Engineer: The binder covers a mostly helical surface of a hemerythrin-like domain-containing protein from Alcaligenaceae.
The target sequence is: MEHQQSVQPDSAHWKQAPVAELVDFIVNRFHSGHREQLPELIRDARRVEYVHAGQPRCPVGLTEALEDFYQELESHMTKEERVLFPLLVVGRERDARMPISVMRFEHAYHADSLKAIQDLTGGVEPPAHACATWRRLYTNLQRFSQELGRHIQLENEVLFFNASQEAEGAHDA
The starting 79-residue minibinder is: SIREGSRRIVEDFDKEDVEKLPPEVKRALAEMVKAAAEPAQNFLDRLPPDAPEEVKEEAKANLSRIRSVLKELAVIAAQ

A model of the two together, with the target as the first chain:
Amino acid sequence: MEHQQSVQPDSAHWKQAPVAELVDFIVNRFHSGHREQLPELIRDARRVEYVHAGQPRCPVGLTEALEDFYQELESHMTKEERVLFPLLVVGRERDARMPISVMRFEHAYHADSLKAIQDLTGGVEPPAHACATWRRLYTNLQRFSQELGRHIQLENEVLFFNASQEAEGAHDA
Amino acid sequence: SIREGSRRIVEDFDKEDVEKLPPEVKRALAEMVKAAAEPAQNFLDRLPPDAPEEVKEEAKANLSRIRSVLKELAVIAAQ
Repeated sequence: MEHQQSVQPDSAHWKQAPVAELVDFIVNRFHSGHREQLPELIRDARRVEYVHAGQPRCPVGLTEALEDFYQELESHMTKEERVLFPLLVVGRERDARMPISVMRFEHAYHADSLKAIQDLTGGVEPPAHACATWRRLYTNLQRFSQELGRHIQLENEVLFFNASQEAEGAHDA
Repeated sequence: SIREGSRRIVEDFDKEDVEKLPPEVKRALAEMVKAAAEPAQNFLDRLPPDAPEEVKEEAKANLSRIRSVLKELAVIAAQ
């Protein structure tokens, strides 16, 4: 029987993996993915708001909310890639304490932003009269939200948690 | 939550530890904290006029906490 069957592969694997491998996975799996997803979401949202202006349940404000979110998420990912992740890869966990706290704060802000988007879209539920573009937008928005949740969870509960444990261990020694 | 995250930034700030950081890390940290002030400001600015008063006050407190840490970082970075 494979080890993976008796232990949750994503969580157990990454808790034991080298930091460099986990960082590479996050960047390639999530950061790159979000950079591809958000421009498409914004384009579809703009079309839906324009075409369905004045119609019931039109997600008024969604394009602007997504544009703001993308700017903030891009800034967030850049700070991780240029400052935080290099510190973690070279084992400078004590130097990373405050950067980690700031990134955790931004994760909470991103979660609030996603909730605002869910409110704008009625829980990401397309109305009966929604066109194909509108339905695709909400399907893809739901996927993005799920991927971002996994991304944040992996960072908070594995990457940042392990780094904080290492920083405290070094102090005690 | 934004409330918990703001408190954590303040609680994790240790002036003596920050003073020991390399100058490039101090500068990067100051920029990261400054950037975090914008989401906190945006959260406050987006609250509906009828939002509960305790939510409005917590958002203002969160912003004030982050700006206080930034002010101290600016002093440390200038040394």

Analyst: That surface mixes nonpolar residues, including M98, V102 and F105, with charged ones such as K79 and E106. Every structure and binding outcome here is computed, not measured.

Engineer: The first trial is A28L, in binder helix 3, where alanine rests against target V83. Does it compromise recognition?

Analyst: Yes, predicted recognition suffers. Leucine still meets V83, but binder D17 loses its salt bridge to target R97. The extra bulk may disturb the fit, so the start remains the working design.

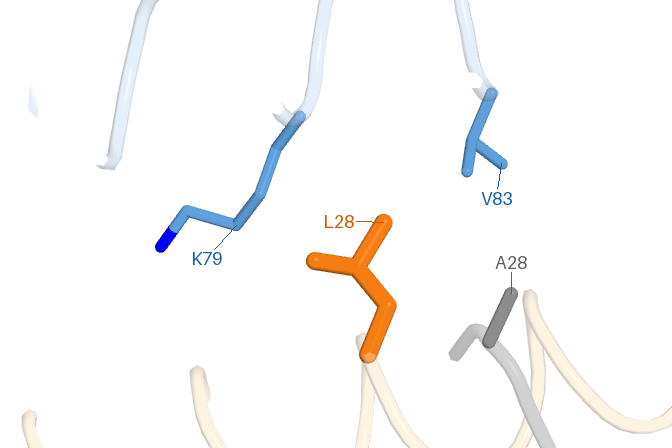
A28L beside target K79 and V83, with the old side chain gray, the new one orange and target residues blue. The close-ups each come from a single predicted structure, whose polar contacts are dashed; the text counts only contacts that most of the models share.

Engineer: S6V comes with P22W. Helix 1's S6 touches target F105, while P22, in a loop, grazes target R92 and D95. Which way do they push binding?

Analyst: Sharply downward in the prediction, with no reliable bound arrangement. Both add bulk, but neither can be blamed separately.

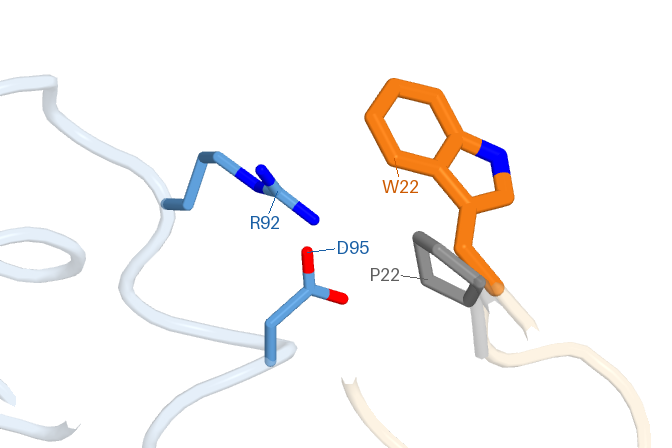
P22W near target R92 and D95, with the variant overlaid on the earlier pose.

Engineer: Take D12E with M32E. D12 hydrogen-bonds to target S101, and M32 nestles among target K79, V83, P99 and M103. Where does binding move?

Analyst: Far down, as modelled, and the binder's placement becomes uncertain. Burying a charge in that largely nonpolar site could be costly, though D12E may contribute.

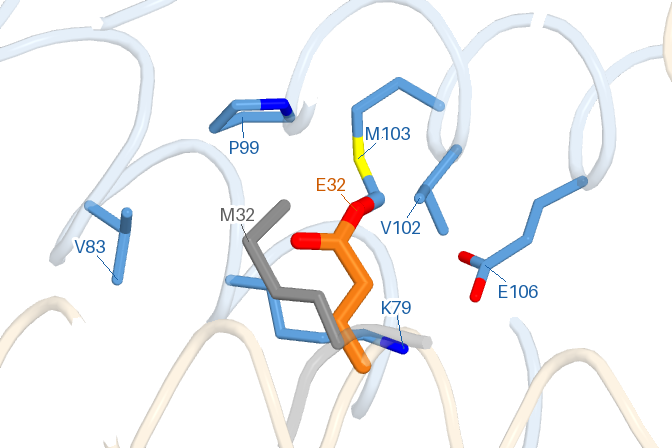
M32E among target K79, V83, P99, V102, M103 and E106.

Engineer: Are P22A and A36S together likely to hurt? P22 skims target R92 and D95, and helix 3's A36 contacts target F105.

Analyst: Yes, they are predicted to hurt. A22 has no lasting contact, S36 still meets F105, and binder I9 loses target S101. A hydroxyl may suit that nonpolar spot poorly, but the mutations aren't separated.

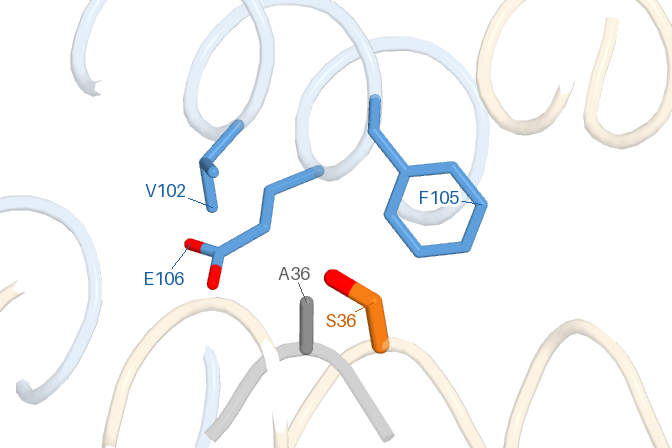
A36S beside target V102, F105 and E106.

Engineer: I only have budget for improvements. Does F13V qualify? F13 lies in a loop, against target M98.

Analyst: It doesn't; predicted binding falls steeply and no dependable pose emerges. Valine probably cannot replace the ring's broad contact with methionine.

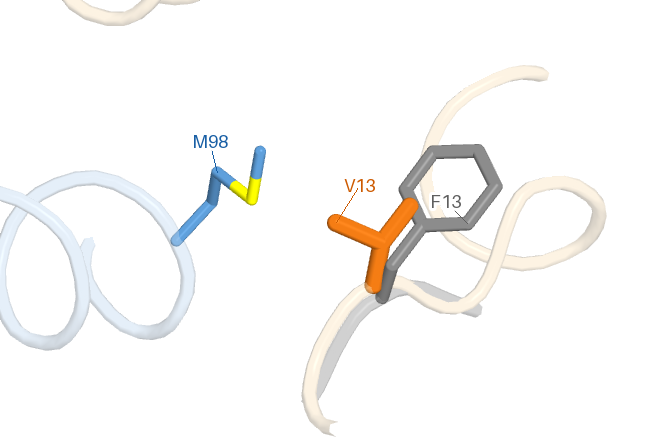
F13V beside target M98.

Engineer: What's the verdict on D12L alone, replacing helix 1's hydrogen-bond partner for target S101?

Analyst: Strongly unfavorable in the model, which cannot settle on a complex. Leucine can't make that bond. Since the glutamate variant also fared badly, albeit with another mutation, aspartate's length may matter alongside its polarity.

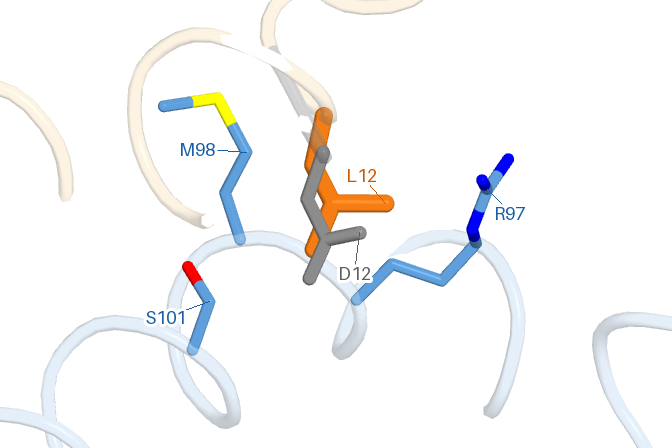
D12L near target R97, M98 and S101.

Engineer: Do G5A and A36D compromise recognition? Helix 1's G5 brushes target F105, and A36 sits against it.

Analyst: Yes, severely, in the prediction; no convincing pose remains. Aspartate would put charge beside an aromatic ring and near target E106. Both polar replacements of A36 accompany losses, although neither is isolated.

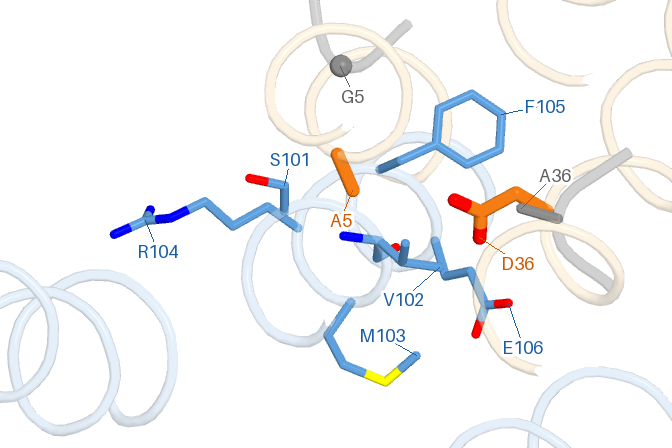
A36D and G5A, overlaid on the earlier pose, with target residues S101 through E106.

Engineer: In which direction does I2L push binding? I2, early in helix 1, touches target F105, A108 and Y109.

Analyst: Upward, by a large predicted margin, making this the working design. Leucine keeps all those partners, and binder D12 gains a salt bridge to target R97. Its different branching may seat the helix better, though the contacts hardly explain so large a gain.

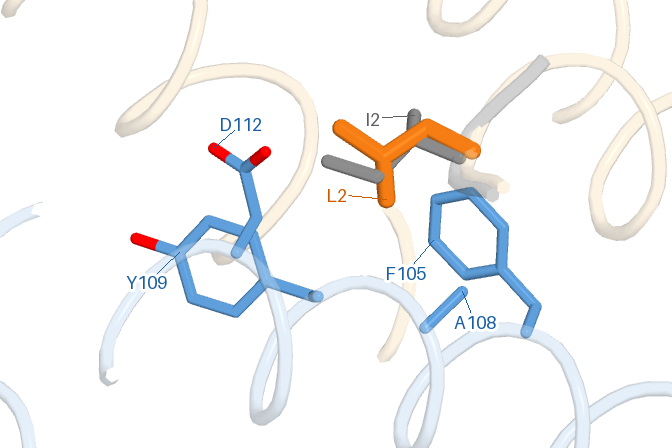
I2L with target F105, A108, Y109 and D112.

Engineer: Onto that go R8Q and A35D. R8 grazes target S101, and helix 3's A35 leans on target K79. Which way does binding move?

Analyst: Upward in the model, so both are carried forward. Q8 still grazes S101, D35 lightly touches K79 and E106, and binder M32 adds target V102. Removing a positive charge near target R104 could help, as could an acid near K79; the credit can't be divided.

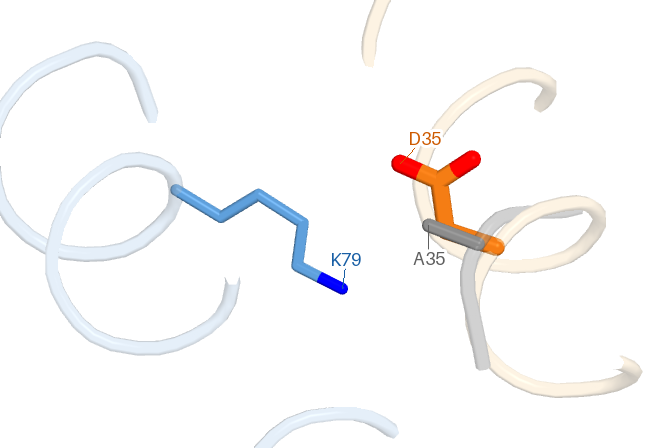
A35D beside target K79.

Engineer: Is I9K likely to hurt? Helix 1's I9 lies against target S101, V102 and F105.

Analyst: Yes, binding is expected to weaken. Lysine finds no stable partner, the binder shifts, and its L2 loses target F105, A108 and Y109. Binder V10 and F13 pick up I9's contacts, suggesting this patch prefers nonpolar cover to a charge.

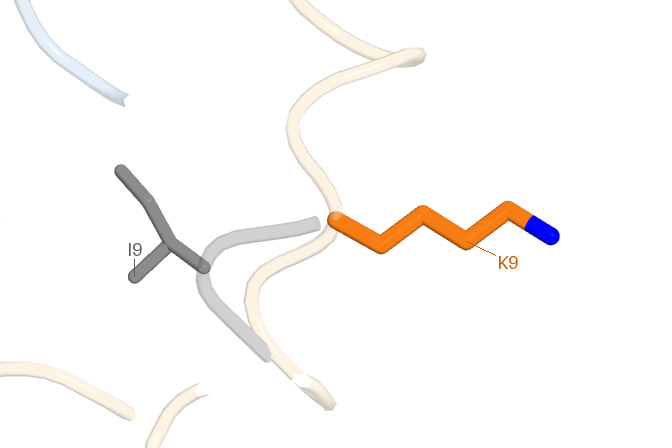
I9K, with the old binder overlaid on the new pose and no target residue close enough to draw.

Engineer: Does N42W earn a place in my budget? Helix 3's N42 hydrogen-bonds to target E72.

Analyst: It doesn't; computed binding drops a long way. Tryptophan meets target Y109 instead, while binder F43 loses target D112 and binder R46 loses its salt bridge to target D68. The large ring probably disrupts this polar edge.

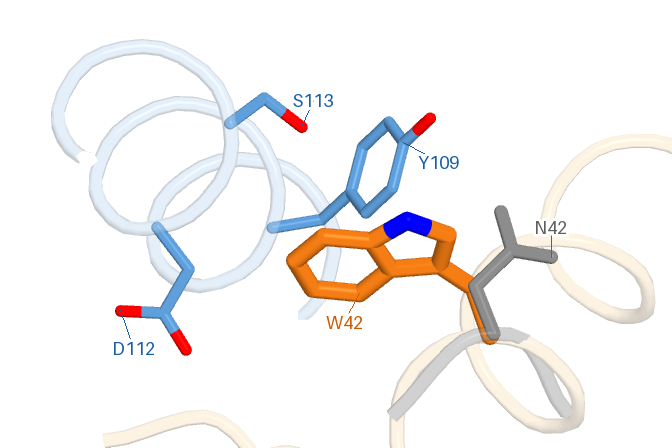
N42W near target Y109, D112 and S113, with the old binder overlaid on the new pose.

Engineer: What's the verdict on E24Q? E24, in helix 3, forms a salt bridge with target R92.

Analyst: Indifferent: no real predicted change, so E24 stays. Glutamine keeps no regular contact. The bridge may be worth little because water competes for exposed charges.

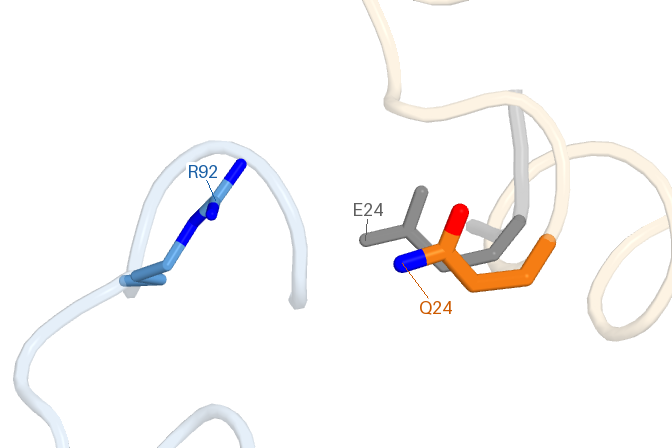
E24Q near target R92.

Engineer: Does P39Q compromise recognition? This helix 3 proline touches target Y109.

Analyst: No, predicted recognition improves, and Q39 joins the working design. It keeps Y109 and reaches target E106, although binder A40 loses target F105 and the R46 bridge to target D68 goes. Longer reach may help, as may replacing proline within a helix.

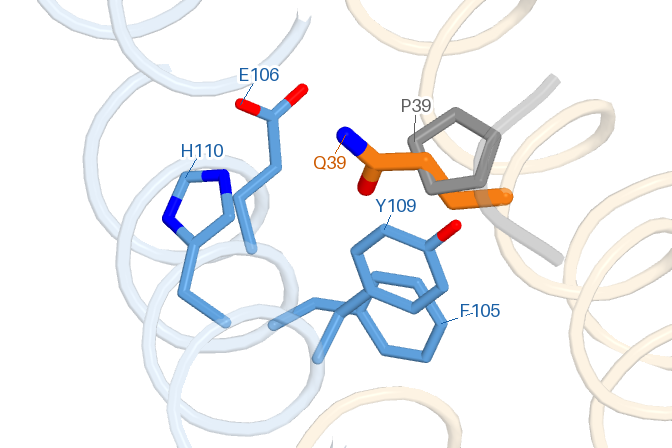
P39Q with target F105, E106, Y109 and H110.

Engineer: Which way does L29S push binding? Helix 3's L29 rests on target M98 and P99.

Analyst: Nowhere much in the prediction, so leucine stays. Serine only skims those residues, while binder R46 gains salt bridges to target D68 and E72. Those might compensate, or L29 may contribute little.

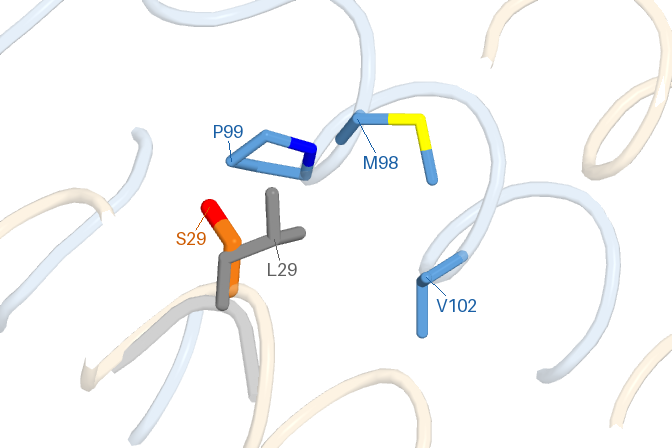
L29S near target M98, P99 and V102.

Engineer: Where does binding move with E11D? Helix 1's E11 has no consistent target contact.

Analyst: It stays about flat, as computed, and E11 is retained. Aspartate makes no lasting contact either, so shortening this acid probably leaves the interface alone.

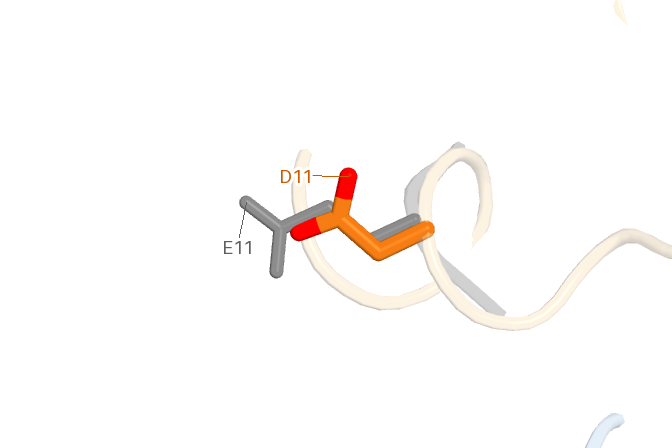
E11D, with no target residue close enough to draw.

Engineer: Is L2E likely to hurt? L2 covers target F105, A108 and Y109.

Analyst: Yes, it is predicted to hurt. Glutamate holds none of them, and binder Q39 trades target Y109 for E72. New contacts elsewhere, including binder D35's hydrogen bond to target S75, apparently cannot replace the hydrophobic packing that isoleucine and leucine provide.

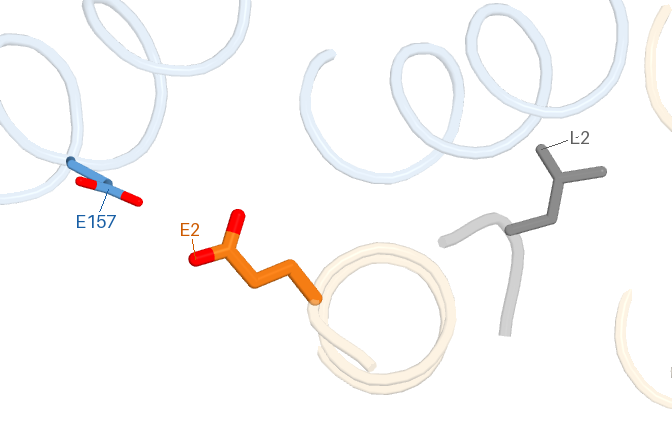
L2E with target E157, the old binder overlaid on the new pose.

Engineer: Which design comes out best overall?

Analyst: The one carrying I2L, R8Q, A35D and P39Q. Its modelled interface is confident, and its predicted binding far exceeds the start's.
Its sequence is: SLREGSRQIVEDFDKEDVEKLPPEVKRALAEMVKDAAEQAQNFLDRLPPDAPEEVKEEAKANLSRIRSVLKELAVIAAQ

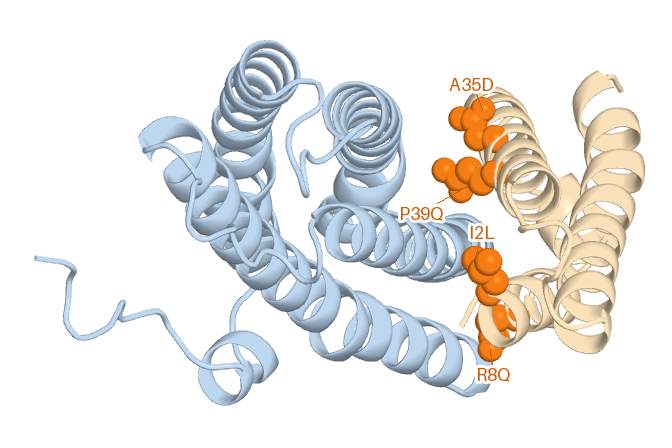
The final complex, target pale blue and binder pale orange, with side chains that differ from the start as orange spheres.

Engineer: What does this target want from a binder?

Analyst: The predictions favor nonpolar cover along its helical face: leucine at binder position 2 against F105, A108 and Y109, isoleucine at 9 over V102 and F105, and phenylalanine at 13 on M98. Keeping M32 between V83 and M103 and a small A36 against F105 also looks sensible, though that evidence comes from paired mutations.

Around this core, they favor binder D12 beside target R97 and S101, Q39 against target E106 and Y109, and, jointly, Q8 and D35, the latter forming a salt bridge with target K79 in the final model. Binder positions 11, 24 and 29 tolerate the substitutions tried. The predictions argue against charges on the nonpolar patches, shrinking F13, making D12 hydrophobic, and adding bulk at 28 or 42.